Designing a nanobody against a DUF2148 protein

The target is a DUF2148 domain-containing protein from Bacillota.

Target sequence: MLRYVEDMEAELALATAEKMVAAIKTAPKASGQDKVVAAIASGSDKDRIVRKMRKLGEEYEEEFITRDAGCLEKCKCVVLVGVRDVPHGLDHCGMCGFENCAELRKAGGNCALTTTDLGIAIGSAVSIAADSRVDNRVMYSVGKAVSQMDIFPSDVRVCYGIPLSISAKSIFFDRGPGAVLISGKDE

Starting nanobody sequence: QVQLAETGGGLVQPGGARTLSCAASESLDSITDMGWYRQAPGKPRELVAEILDEEMGMYGDSLKGRFTISRDNAANTVNLQMNNLAPEDTALYYCNADVLTEKGDVDYWGQGTQVTVSS

All structures and outcomes described here are computed predictions that have not been checked by experiment.

The first design adds M58S+L100E to the starting nanobody, and computed binding goes down sharply. In CDR2, M58 rests against target K52 and M149, a contact the short serine could struggle to keep, while L100 in CDR3 has no stable partner. The variant cannot be placed reliably on the target, so its contacts are unknown. The starting sequence remains the working design.

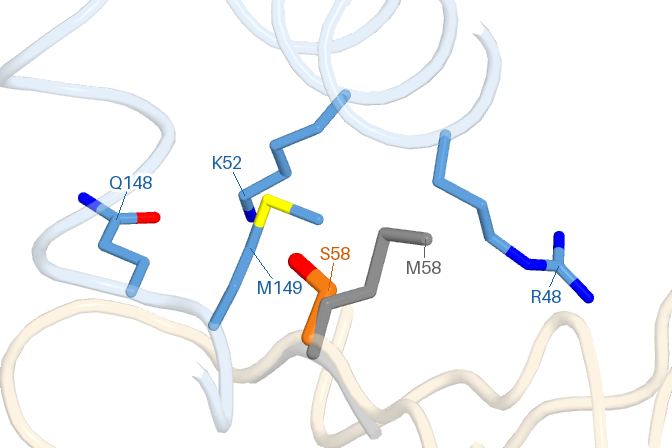
M58S overlaid on the earlier pose, with the old side chain in gray, the new one in orange, and target R48, K52, Q148 and M149 in blue. Dashes in these pictures mark polar contacts in a single prediction; only those that persist from model to model count as bonds in the text.

L52Q+G57Y+Y59R is predicted to destabilize the complex greatly. Binder L52 lies against target R48, while G57 and Y59 form backbone-to-backbone hydrogen bonds with target D150 and Q148, respectively. No dependable pose emerges. Such bonds require a close approach, which a tyrosine in place of glycine may obstruct.

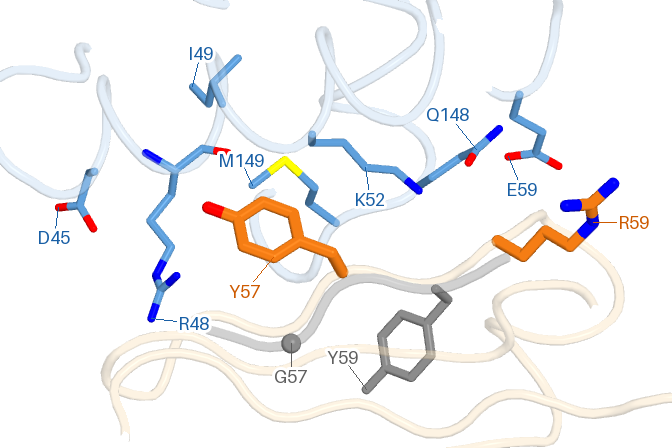
G57Y and Y59R overlaid on the earlier pose, near target R48, K52, Q148 and M149.

With G57N+M58L, predicted affinity is much lower. Leucine keeps position 58 hydrophobic but is branched and less flexible than methionine, and asparagine adds a side chain where the binder backbone meets target D150. Either could spoil the fit, though the new arrangement is too uncertain to tell.

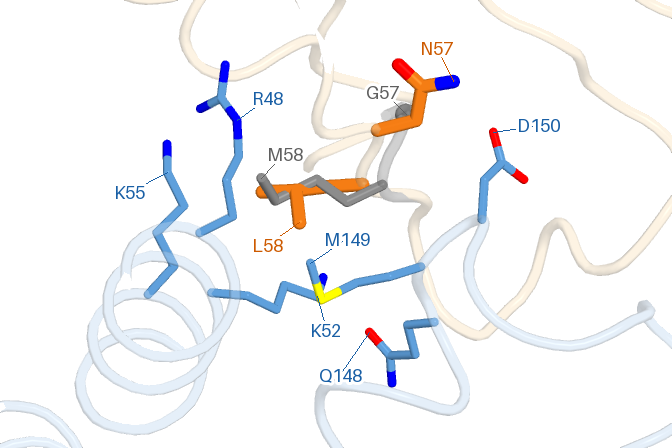
G57N and M58L on the earlier pose, beside target K52, M149 and D150.

D33N+I51L+D105P is expected to reduce affinity severely. Of these binder residues, only D33 in CDR1 has a persistent contact, a salt bridge to target R51. The variant's position is unresolved. Losing the charge is a plausible cause, but proline could also distort CDR3.

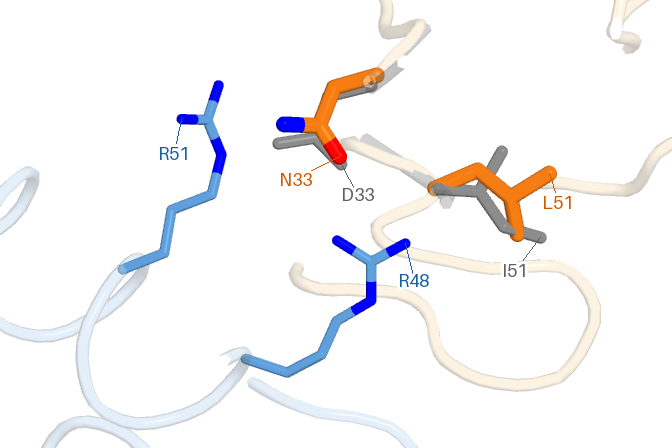
D33N and I51L on the earlier pose, with target R48 and R51.

E50R+I51L is predicted to be deleterious. Binder E50, in CDR2, forms a salt bridge with target K55, whereas I51 makes no lasting contact. The variant has no reliable pose, but arginine would presumably replace attraction to that lysine with repulsion.

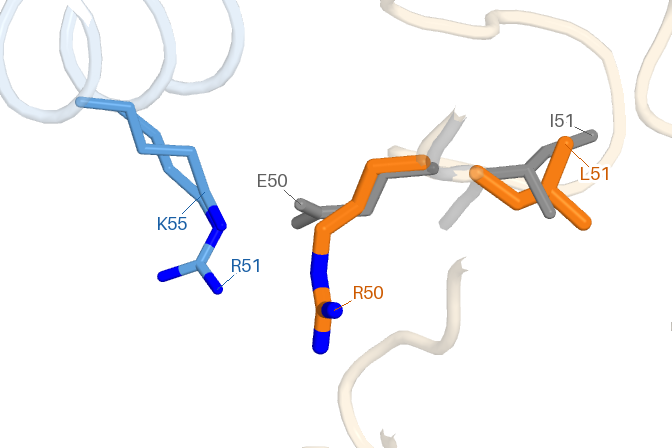
E50R and I51L superimposed on the earlier pose, with target R51 and K55.

Computed binding falls steeply with L52K+D53G+Y59M. Binder L52 contacts target R48 and D53 grazes it, so these two substitutions make the loop more positive beside an arginine. Methionine also lacks the ring and hydroxyl with which Y59 engages target D150. Both effects may contribute, but the new contacts cannot be established.

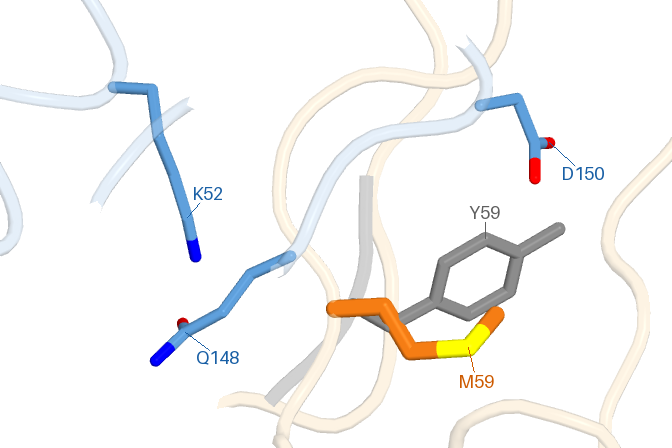
Y59M on the earlier pose, among target K52, Q148 and D150.

The design S30G+L52M+Y59E has far lower predicted affinity. S30 in CDR1 has no regular partner, and methionine keeps position 52 hydrophobic. Although the binder's placement is uncertain, glutamate at 59 would put a negative charge near target D150, where it is probably unwelcome.

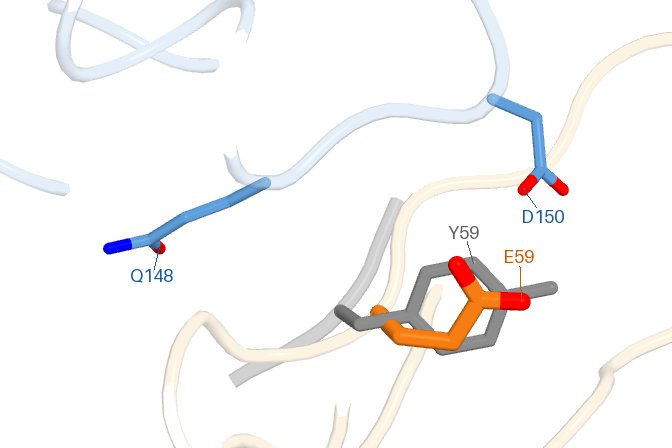
Y59E on the earlier pose, next to target Q148 and D150.

M58S+D98E is predicted to stabilize the complex greatly. Serine exchanges the packing of M58 for a hydrogen bond to target K52. In CDR3, D98 has no consistent contact, but glutamate, one methylene longer, forms salt bridges with target R51 and K55. Binder D33 also gains a bridge to target K55, and binder D53 bridges to target R51 and settles against R48. Two binder residues give up hydrogen bonds: D61 to target Y60, and G57 to target D150, although its backbone pairing survives.

The richer charge network around the target's basic helix probably outweighs these losses, though neither substitution is tested alone. Both are carried forward in the new working design.

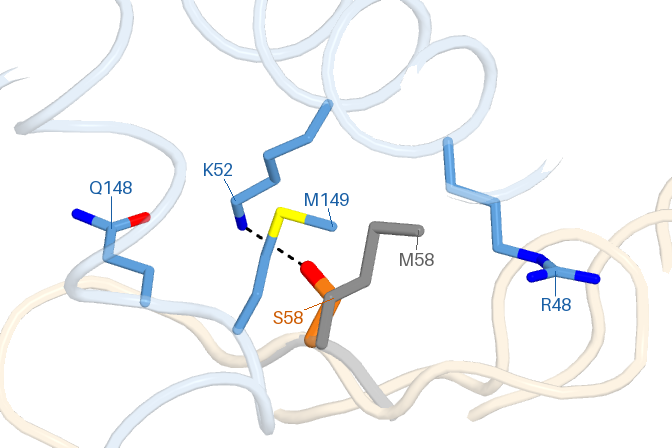
M58S with target R48, K52, Q148 and M149.

On this background, D33W+G57Y+E98Y is predicted to be strongly deleterious. Binder D33 and E98 each pair with target R51 and K55, and neutral aromatic rings cannot form those salt bridges. Tyrosine at 57 may also crowd the backbone pairing with target D150. No trustworthy pose is found.

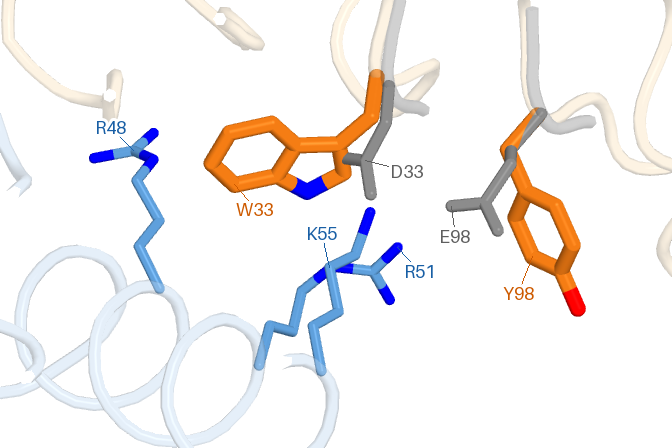
D33W and E98Y overlaid on the earlier pose, with target R48, R51 and K55.

E54D+L100R sends computed binding far down. Neither binder residue steadily touches the target in the working design, and the variant cannot be positioned with confidence, so the contacts do not explain this result.

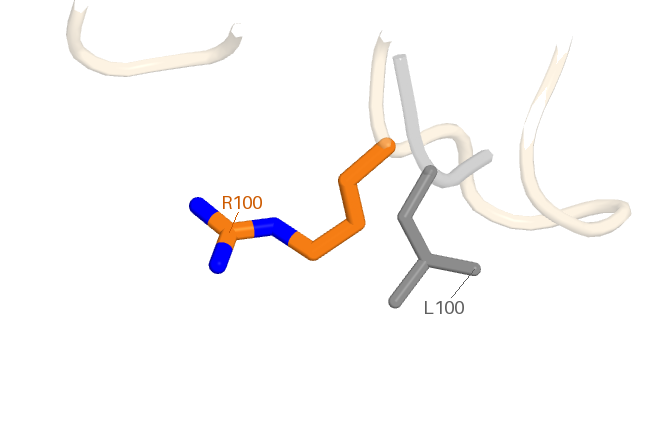
L100R on the earlier pose, with no target residue near enough to be drawn.

For E55D+M56F+T101E, predicted affinity is much lower. Shortening binder E55 removes its contact with target R48. F56 keeps the methionine's packing against target R48, M149 and I151 but not D150, and position 101 in CDR3 still has no stable partner. Elsewhere, binder E98 loses its salt bridge to target R51, and framework K64 trades packing against target M149 for a hydrogen bond to the backbone of target S147. Weaker engagement of the two arginines may account for the decline.

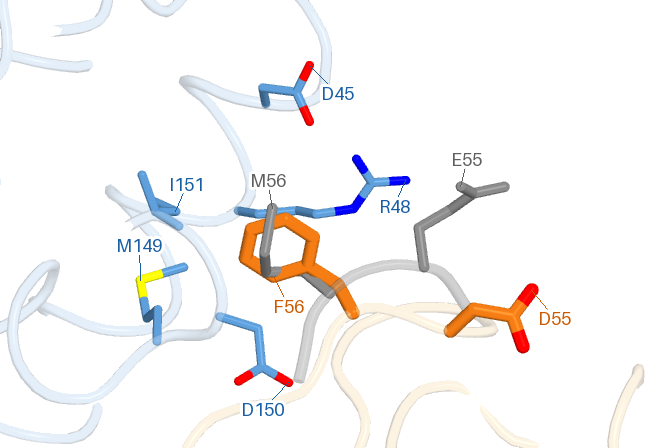
E55D and M56F with target D45, R48, M149, D150 and I151.

L52I+E55L is expected to reduce affinity greatly. In the working design, L52 leans on target K55 and E55 on target R48. The new contacts are undetermined, but leucine at 55 removes an acid near a basic surface, and the beta-branched isoleucine may fit differently at 52.

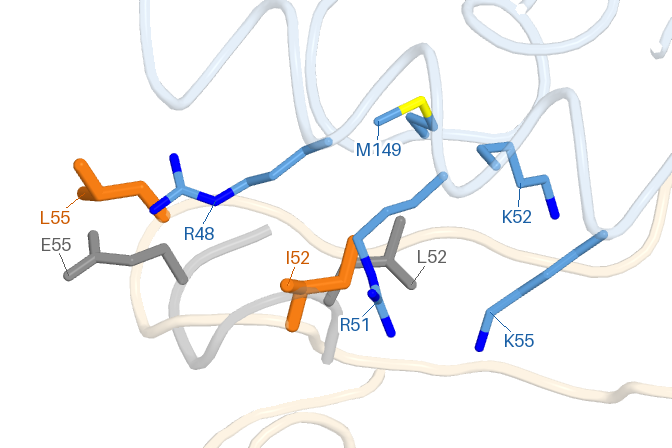
L52I and E55L on the earlier pose, near target R48, R51, K52 and K55.

L52I+M56N+D105R is predicted to destabilize the complex severely. Binder M56 spreads across target R48, M149, D150 and I151, a surface that the small, polar asparagine would probably cover poorly. Binder D105 only brushes target R51, but arginine there could repel it. Without a reliable pose, both explanations remain tentative.

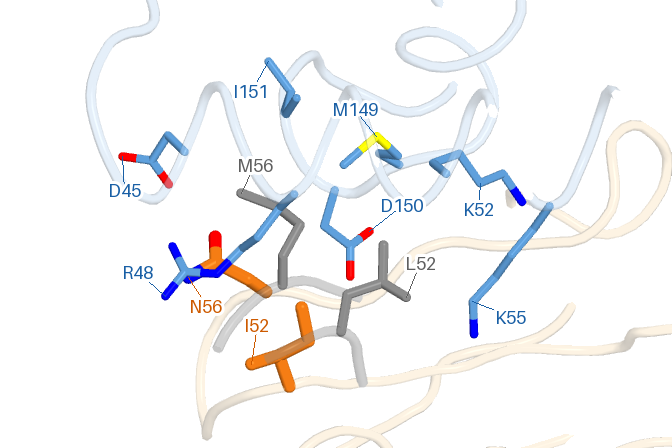
L52I and M56N superimposed on the earlier pose, near target R48, K55, M149 and I151.

With D53M+M56Q+S58L, computed binding drops sharply. Methionine cannot keep the salt bridge from binder D53 to target R51, and leucine lacks the hydroxyl that S58 offers target K52. Glutamine meanwhile makes a packing position more polar. The variant has no clear placement, and any of these changes could be responsible.

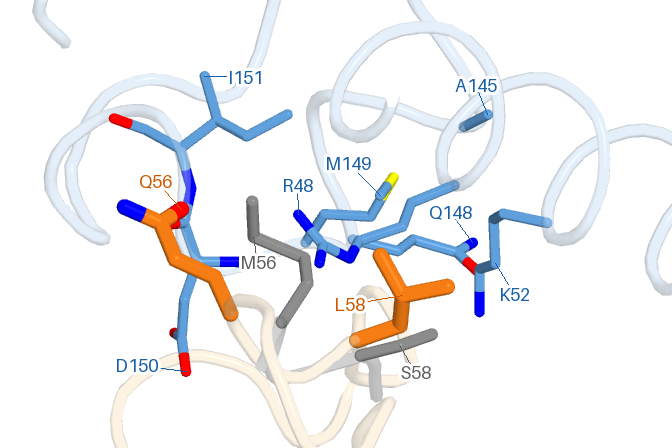
M56Q and S58L on the earlier pose, among target R48, K52, M149, D150 and I151.

L52E+Y59F is predicted to be highly deleterious. Binder E52 gains salt bridges to target R48 and R51, but its neighbor D53 loses its contacts with both. Binder E55 now bridges to target R48 while sitting near the like charge of target D45, and framework K64 swaps packing against target Q148 for a bond to the backbone of target S147. F59 retains the backbone hydrogen bonds and packing of tyrosine but, lacking a hydroxyl, loses the hydrogen bond to target D150. New salt bridges apparently need not help when they come with lost contacts and a repulsion.

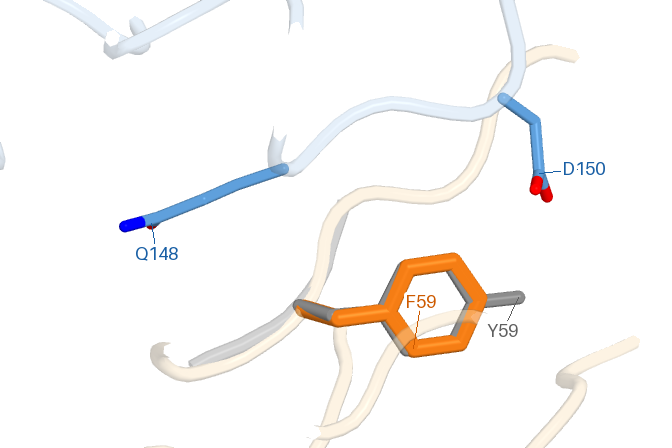
Y59F with target Q148 and D150.

M56F+G57N+E98D gives far lower predicted affinity. Returning binder position 98 to aspartate keeps the charge but probably sacrifices the reach to target R51 and K55. The other two substitutions add bulk where CDR2 meets target D150. The resulting contacts are too uncertain to separate these effects.

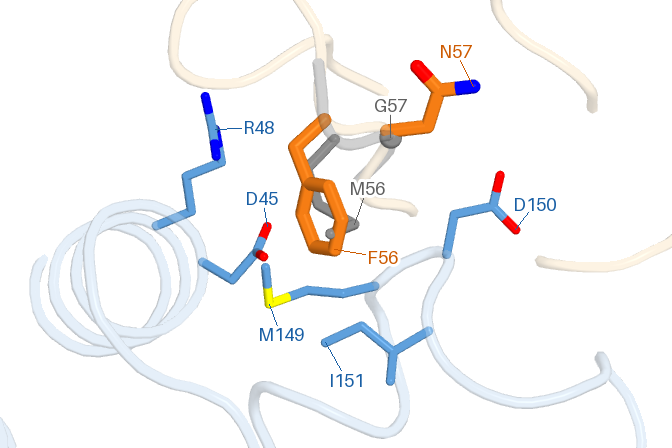
M56F and G57N with target D45, R48, M149, D150 and I151.

E50Q+G57Y is expected to reduce affinity by a wide margin. Glutamine has the shape of binder E50 but not the charge needed for its salt bridge to target K55, and tyrosine again replaces the glycine paired with target D150. As with every replacement tried at G57, no convincing pose results, although that position is never changed alone.

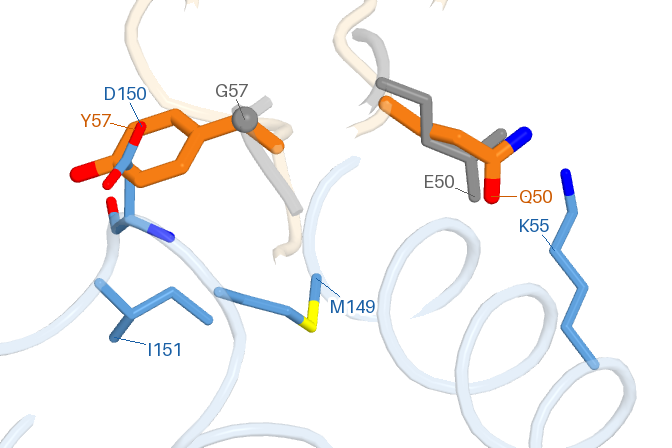
E50Q and G57Y on the earlier pose, with target K55, M149, D150 and I151.

I31F+L52D+M56F is expected to enhance affinity. Position 52 gives up packing against target K55 for a salt bridge to target R48. Binder E54 also bridges to that arginine, and F56 lies against it while dropping the methionine's other contacts. F31 in CDR1, like the isoleucine before it, has no stable partner. Binder D53 loses its contacts with target R48 and R51, binder E55 leaves R48, and framework K64 gains a hydrogen bond to the backbone of target S147.

Surrounding the arginine with carboxylates and an aromatic ring is a plausible source of the gain. Yet M56F also appears in two designs with much lower predicted affinity, and an acid at 52 in another, so the credit belongs to the combination. All three substitutions enter the working design.

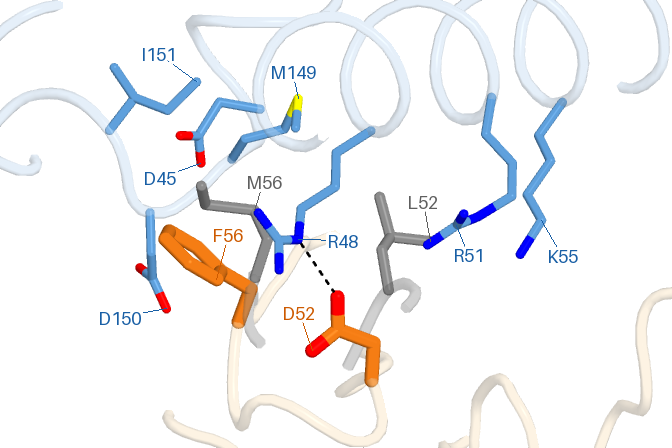
L52D and M56F near target R48, R51, K55 and M149.

The best design overall is therefore I31F+L52D+M56F+M58S+D98E. Its predicted affinity is much higher than that of the starting nanobody, and its interface is modelled with moderate confidence.

Final nanobody sequence: QVQLAETGGGLVQPGGARTLSCAASESLDSFTDMGWYRQAPGKPRELVAEIDDEEFGSYGDSLKGRFTISRDNAANTVNLQMNNLAPEDTALYYCNAEVLTEKGDVDYWGQGTQVTVSS

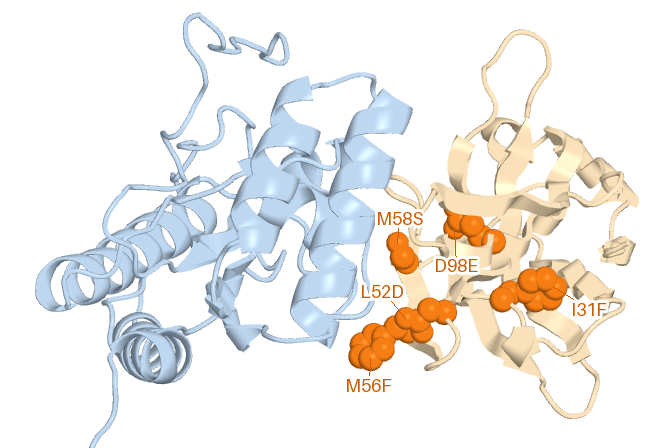
The whole final complex, with the target in pale blue, the binder in pale orange, and side chains that differ from the start as orange spheres.

The predictions favor a binder that presents acids to the target's basic helix. In the final complex, binder D33 pairs with target R51 and K55, E50 and E98 with target K55, and D52 and E54 with target R48. Length seems to matter along with charge, since the favored combinations have glutamate at 98 and aspartate at 52. Hydrophobic side chains complete this patch, with F56 against target R48 and L100 against target R51, while the small, polar S58 hydrogen bonds to target K52 and touches M149.

The predictions also favor a close backbone fit beside this patch, with glycine at binder position 57 pairing with target D150 and tyrosine at 59 with target Q148. The framework contributes an acid, D61, for target K144 and a lysine, K64, for the backbone of target S147, M149 and F152. The changes to avoid are neutralizing or reversing the acids at binder positions 33, 50 and 98, enlarging G57, replacing Y59, and putting a charge at 100. Because every design changes several residues at once, these preferences are inferences from combinations.